The site on this type II toxin-antitoxin system RelE/ParE family toxin poses a mixed chemical problem. Its helices and a neighbouring strand present hydrophobic side chains beside charged ones, so a binder has to cover greasy surface without leaving buried charges unpaired. Here the binder was a nanobody (VHH). Nothing was measured experimentally: both structures and binding outcomes were predicted by computation.

Target sequence: MSRCTVNFTRAALKELNKPDKPLRRRILAAITLLEENPRPDGVKKLAGDENAWRIRIEDYRVLYEIHDGKLLVVIFRAAHRREVYRGR

Starting nanobody: QVQLQESGGGLVQAGGSLRLSCTTSGFTSSLQVMSWFRQAPGEEREFVGAILIIFDVEYYADSVKGRFTISRDNAKNTFYLQMNSLKTEDTAVYYCAAARKISLGFKDPSLHNYWGQGTQVTVSS

The predicted pose of the binder on its target:
């Protein structure tokens, strides 16, 4: 399986700097796995968004798009579950 | 253009400690990842650890976790690798490397734009 490139929107970069360092490390480690498998076990496709997906890390949600033809994953949100909207 | 220079290598007894330095110069504000790799004779270059600069988060290879620590001194444009509880299998040439793009594939040497010349670390029993 070909490796995907993972990019971050400015919003996602800003949000990833809010949690403390230990949690941020765990979130980024989970995002790293998307390079090899953009649809891991436990992923959810968000209703209402054709290309939006979500993984969960503790109380955080990472929202991203998959562009299969480009081998590209774009992280557009990384926020606490209480602060993220669910597009279903 | 970015230049990297390692220093601090040498001979140390097993169980000892050593601190390597990687001094950066040039367009250092463009760097997003700084990594340490090592290579023993006849072996492939092995990932040791990395720091994602924008996130200030470190990652380590399992073989060095708990013994090695990456740190930095922004005033000196220098990154450090503190190596404690050294083992004979840590003997290698150590390289610092850097990338201009944030890449979560930092364990892959080919994703780094800049490399130092390497510094020898020899751990005797």
């Amino acid at each position: 399986m070909s490796r995907c490139t993972v990019n971050f929107t400015r919003a996602a970069l800003k949000e990833l700097n809010k949690p403390d360092k230990p949690l941020r490390r765990r979130i980024l480690a989970a995002i790293t796995l998307l390079e090899e498998n953009p649809r891991p076990d436990g992923v959810k496709k968000l209703a209402g968004d054709e290309n939006a997906w979500r993984i969960r890390i503790e109380d955080y949600r990472v929202l991203y798009e998959i562009h299969d033809g480009k081998l590209l994953v774009v992280i557009f949100r990384a926020a606490h579950r209480r602060e993220v909207y669910r597009g279903r | 253009q970015v230049q990297l220079q390692e220093s601090g290598g040498g001979l140390v007894q097993a169980g000892g400690s050593l601190r390597l330095s990687c001094t950066t110069s040039g367009f250092t504000s463009s760097l997003q990842v700084m990594s340490w790799f090592r290579q023993a004779p006849g072996e492939e270059r092995e990932f040791v650890g990395a720091i994602l600069i924008i996130f200030d988060v470190e990652y380590y290879a399992d073989s060095v976790k708990g013994r090695f620590t990456i740190s930095r001194d922004n005033a000196k444009n220098t990154f450090y690798l503190q190596m404690n509880s050294l083992k004979t299998e840590d003997t290698a040439v150590y390289y610092c490397a850097a990338a201009r793009k944030i890449s979560l594939g930092f364990k892959d040497p080919s994703l780094h734009n800049y490399w130092g010349q390497g510094t020898q670390v020899t751990v005797s029993s």

Numbering runs sequentially along each chain, not by an antibody scheme. Each trial made swaps in the working design, the best nanobody up to that point.

## Trial 1: D56W and G105Y

D56 in CDR2 had a salt bridge and a backbone hydrogen bond with target K21, while the backbone of G105 in CDR3 bonded to target E35. With both made aromatic, computed binding went down sharply. No reliable complex emerged. Lost charge or added bulk could have been responsible, and neither swap was isolated.

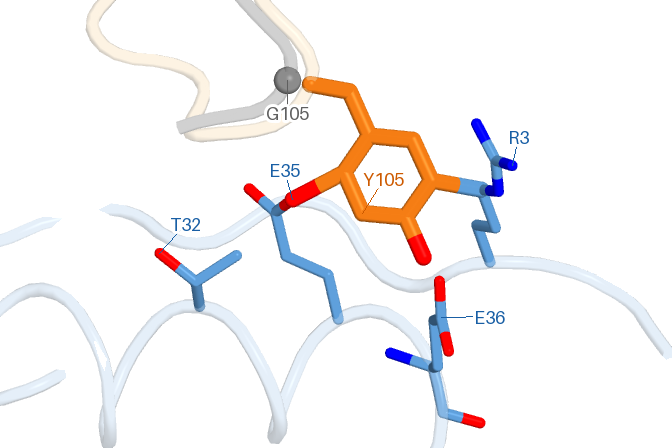
G105Y, with the old residue gray, the new one orange, and target R3, T32, E35 and E36 blue. Throughout, dashed lines are the polar contacts of just the one model drawn; the discussion ignores those that don't recur across predictions.

## Trial 2: F55S

F55 in CDR2 lay against target L13, L16, N17, R24 and L28, and its backbone bonded to R24. Serine underperformed badly in silico. The nanobody could not be placed with confidence, probably because a small polar side chain left this largely hydrophobic patch uncovered.

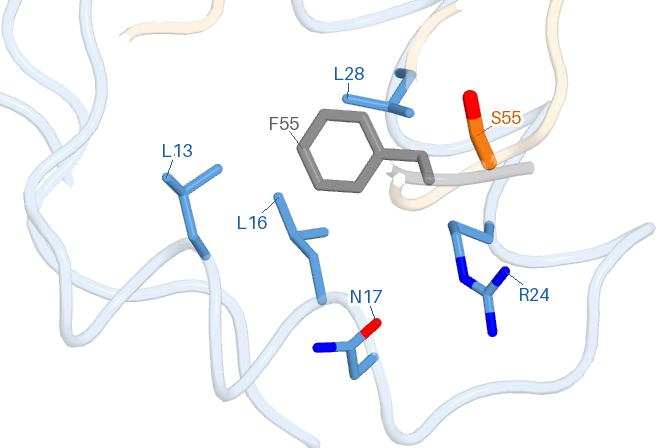
F55S beside target L13, L16, N17, R24 and L28.

## Trial 3: E58G

E58 in CDR2 formed salt bridges with target K21 and R25, plus a backbone hydrogen bond to R25. Computed binding went down. Glycine only grazed R25, suggesting that charge pairing with this basic helix face mattered.

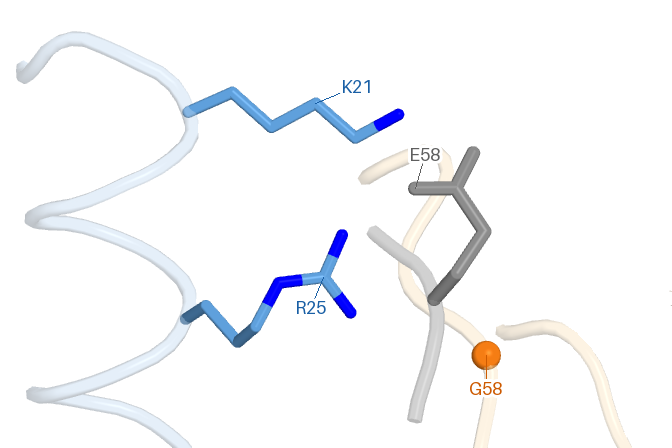
E58G with target K21 and R25.

## Trial 4: I54V and K107G

I54 in CDR2 just brushed target N17, and K107 in CDR3 had no lasting target contact. The pair left computed binding about level and was not kept. V54 gained a backbone hydrogen bond to N17, while G107 stayed unengaged. Neither original side chain seemed essential.

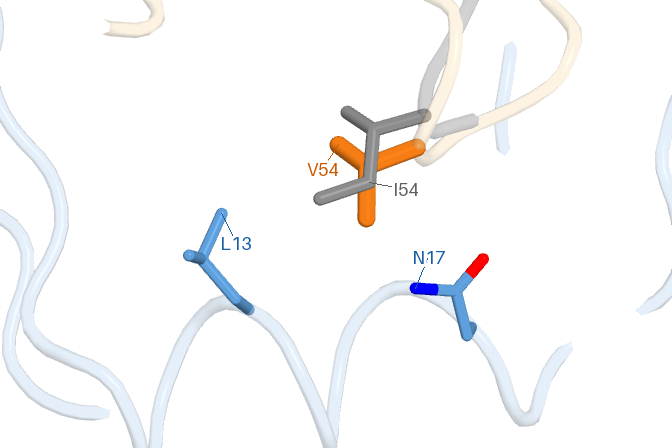
I54V near target L13 and N17.

## Trial 5: D56W and Y59Q

D56 paired with target K21, while Y59 in CDR2 rested on target R25 and A29 and hydrogen-bonded to the R25 backbone. This variant underperformed by a wide margin in silico and gave no trustworthy pose. Sharing D56W with trial 1 cast suspicion on that swap, although it was never tested alone.

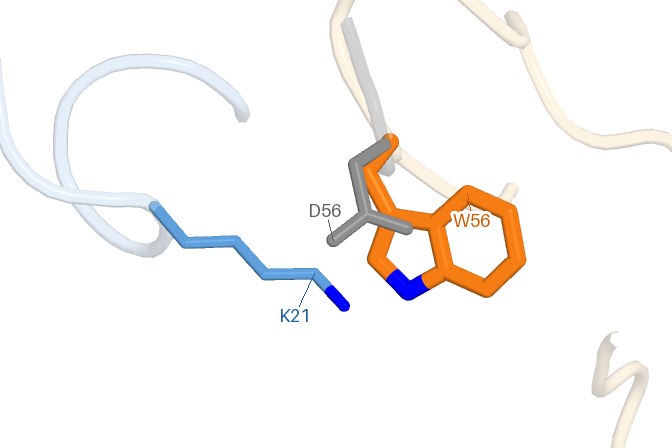
D56W next to target K21.

## Trial 6: L104F

L104 in CDR3 sat against target F8, I31 and T32, with a backbone hydrogen bond to E35. Computed binding was essentially unchanged, and leucine stayed. Phenylalanine retained those contacts and also leaned on E35, while binder F55 reached target F8. The patch apparently accepted a larger hydrophobe without rewarding it.

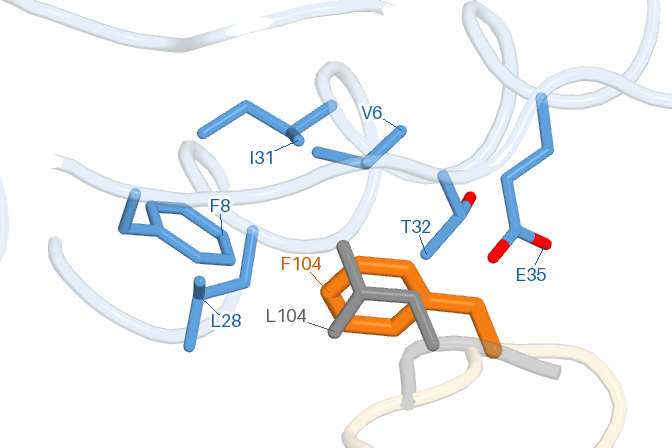
L104F among target V6, F8, L28, I31, T32 and E35.

## Trial 7: F55L

Leucine replaced the ring that covered target L13, L16, N17, R24 and L28. Computed binding went up, and F55L entered the working design.

L55 kept all of these contacts except N17. Elsewhere, binder I54 gained a backbone hydrogen bond to target N17, binder I102 met target L13, and binder S103 bonded to the backbone of target V6, although G105 lost its bond to target E35. A smaller hydrophobe may have let both loops settle more closely.

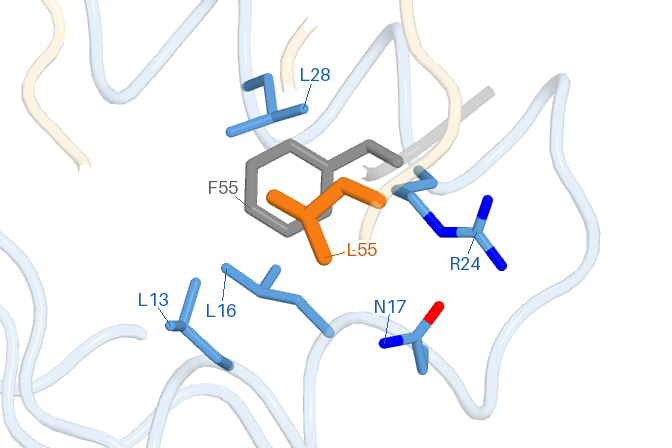
F55L beside target L13, L16, N17, R24 and L28.

## Trial 8: L55F and K101R

L55 contacted target L13, L16, R24 and L28, and K101 in CDR3 lay against target N7. In silico, the double swap heavily underperformed the working design. F55 regained N17, but binder I54 lost its backbone bond there, and R101 hardly reached N7. The ring may have displaced its neighbour, though this trial could not apportion the loss.

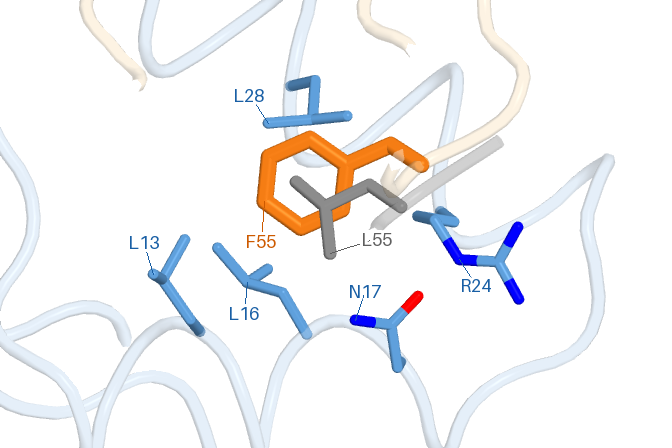
L55F with target L13, L16, N17, R24 and L28.

## Trial 9: L55V

This swap shortened the side chain spanning target L13, L16, R24 and L28. Valine underperformed in silico. It kept its contact and backbone bond with R24 but lost all three leucines, so it was probably too short for the patch.

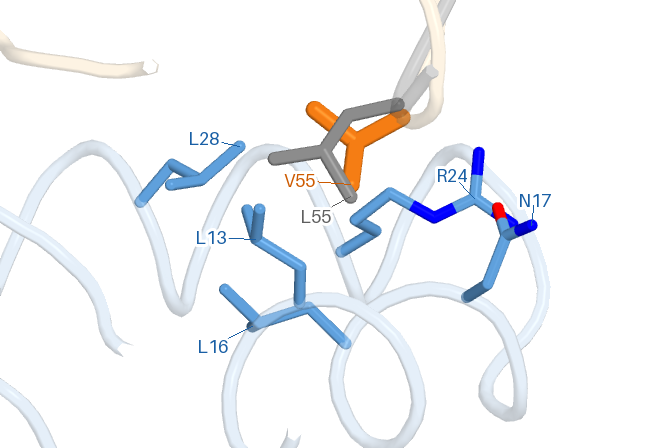
L55V beside target L13, L16, N17, R24 and L28.

## Trial 10: K101R

K101, resting on target N7, was now swapped alone. Computed binding held steady, and lysine remained. Arginine only skimmed N7, suggesting that this contact mattered little and that L55F was the main liability in trial 8.

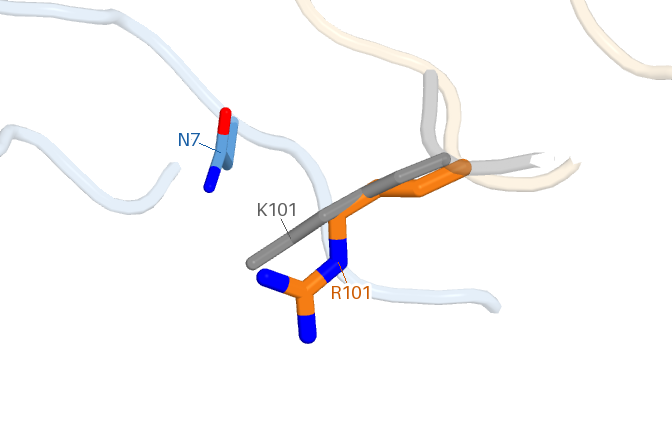
K101R near target N7.

## Trial 11: L55F and G105H

L55 covered the target's leucine patch and R24, while G105 scarcely met target E35. Together, the swaps sent computed binding down. F55 kept the same partners, and H105 contacted target R3 and E35, hydrogen-bonding to the latter. However, binder I102 left target L13, and binder S103 lost its bonds to target V6 and N7. Those CDR3 losses plausibly outweighed the gains.

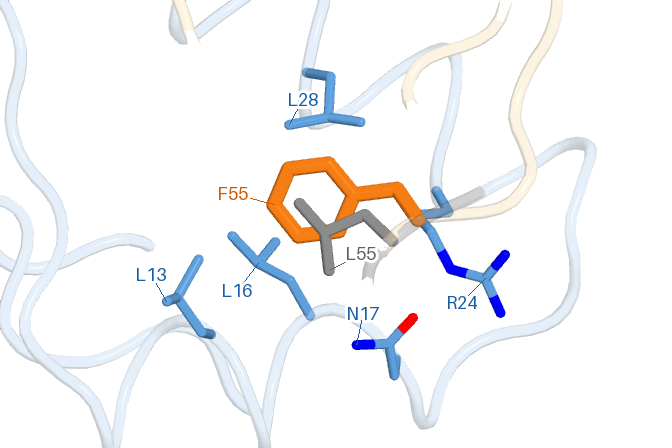
L55F among target L13, L16, N17, R24 and L28.

## Trial 12: L52F

L52 in CDR2 had no persistent contact with the target. With phenylalanine there, the design underperformed in silico. The ring made only glancing contact with target F8 and L28, and binder I54 lost its backbone bond to target N17. Extra bulk may have shifted the loop for little return.

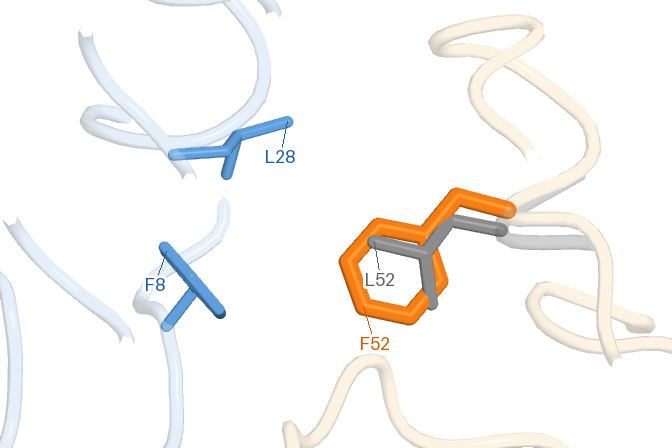
L52F near target F8 and L28.

## Trial 13: I54V and L55F

I54 touched target L13 and bonded through its backbone to N17, next to L55 on the leucine patch. Computed binding went down with this pair. V54 only brushed L13 and N17, while F55 added N17 to its contacts. Backbone bonds from binder E58 to target R25 and from binder G105 to target E35 returned, but apparently did not compensate.

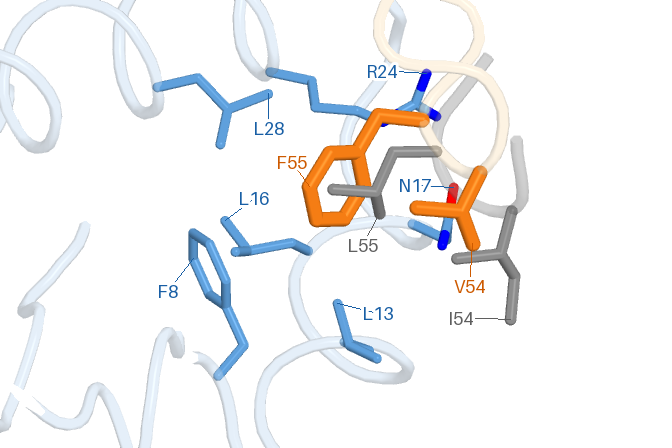
L55F and I54V with target F8, L13, L16, N17, R24 and L28.

## Trial 14: I54T and I102V

I54 engaged target L13 and N17, and I102 in CDR3 lay against target F8 and L13. The variant outperformed the working design in silico, and both swaps were carried forward. V102 kept both partners, whereas T54 merely grazed N17. The contacts did not explain the gain, and neither swap could be credited separately.

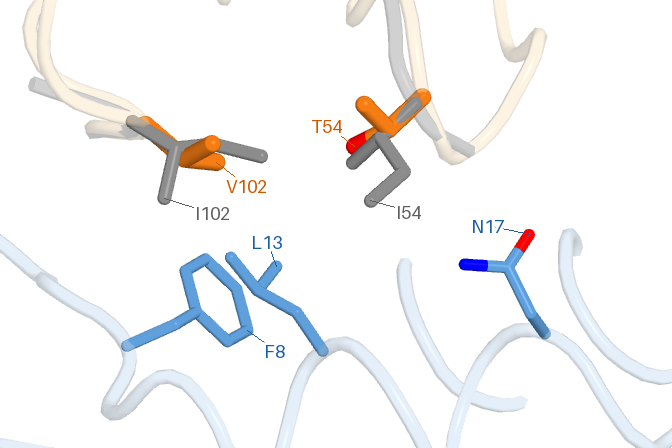
I102V and I54T with target F8, L13 and N17.

## Trial 15: L55F

In the new working design, L55 still contacted target L13, L16, R24 and L28. Phenylalanine drove computed binding far down. It added target F8, and binder T54 and G105 gained backbone bonds to target N17 and E35, respectively. Yet binder S103 lost its bond to target N7, and binder L104 lost both its packing and its backbone pairing with target V6. The ring seemed to pry CDR3 off the strand.

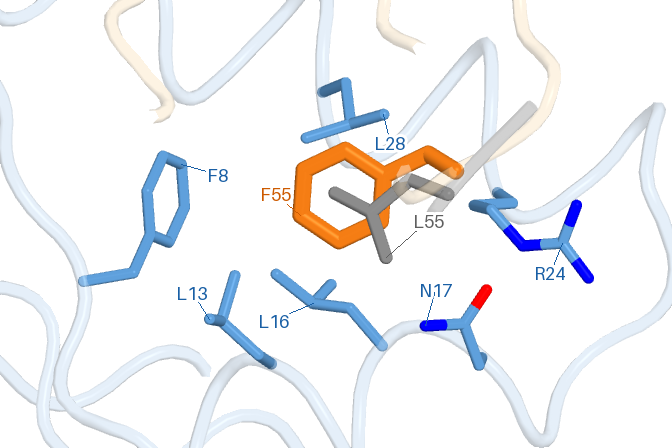
L55F among target F8, L13, L16, N17, R24 and L28.

## Trial 16: L104H

L104 made a backbone-to-backbone hydrogen bond with target V6 and nestled against V6, F8, I31 and T32. Histidine underperformed severely in silico, leaving no dependable pose. Since phenylalanine had been tolerated in an earlier design, polarity was a likelier cause than size.

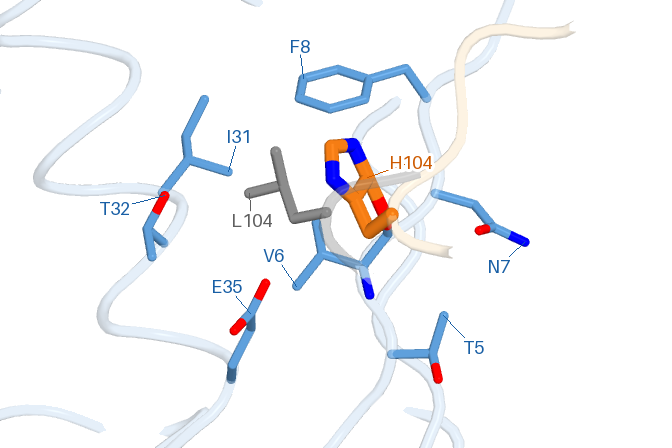
L104H with target T5, V6, N7, F8, I31, T32 and E35.

## Trial 17: K101R

By now K101 had no sustained target contact. Arginine made no appreciable difference to computed binding and was not adopted. It touched target N7 only lightly, consistent with a position at the rim of the interface.

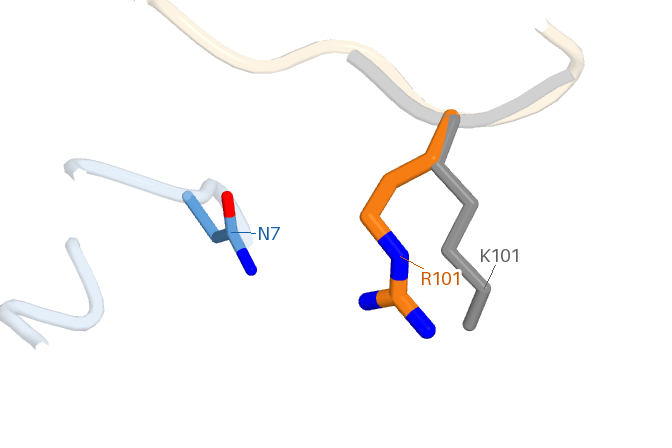
K101R beside target N7.

## The resulting design

The best design came from trial 14 and carried I54T, F55L and I102V. It far outperformed the starting nanobody in silico, and its interface was predicted with moderate confidence.

Final sequence: QVQLQESGGGLVQAGGSLRLSCTTSGFTSSLQVMSWFRQAPGEEREFVGAILITLDVEYYADSVKGRFTISRDNAKNTFYLQMNSLKTEDTAVYYCAAARKVSLGFKDPSLHNYWGQGTQVTVSS

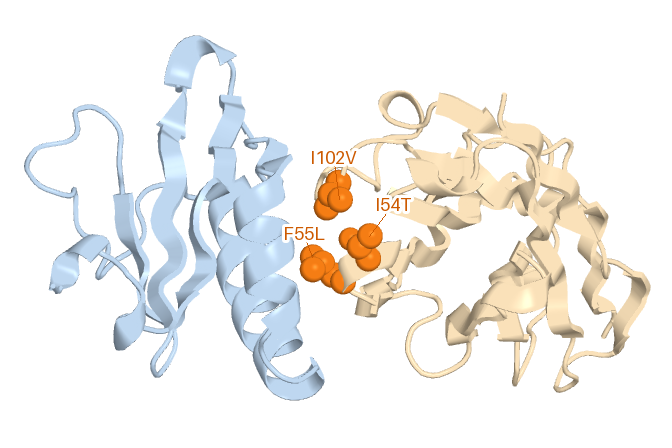
The whole final complex, with the target pale blue, the binder pale orange and the changed side chains as orange spheres.

## What this target wants

The predictions favored two hydrophobic anchors on the binder. At position 55, leucine best fitted target L13, L16, R24 and L28. At position 104, leucine covered target V6, F8, I31 and T32 while pairing with the strand backbone, and phenylalanine was tolerated. Nearby, binder V102 covered target F8 and L13, and binder S103 hydrogen-bonded to target N7.

Along the basic helix face, the models favored keeping acidic side chains: binder E58 paired with target K21 and R25 and, on less direct evidence, binder D56 was worth keeping opposite K21. Between them, binder V57 rested on target R24, R25 and L28.

The predictions argued against an aromatic, short or polar residue at binder position 55, histidine at 104, phenylalanine at 52, and removal of the CDR2 acids. Added contacts alone were a poor guide, and side chains sized to let both loops sit on the target together appeared to matter more.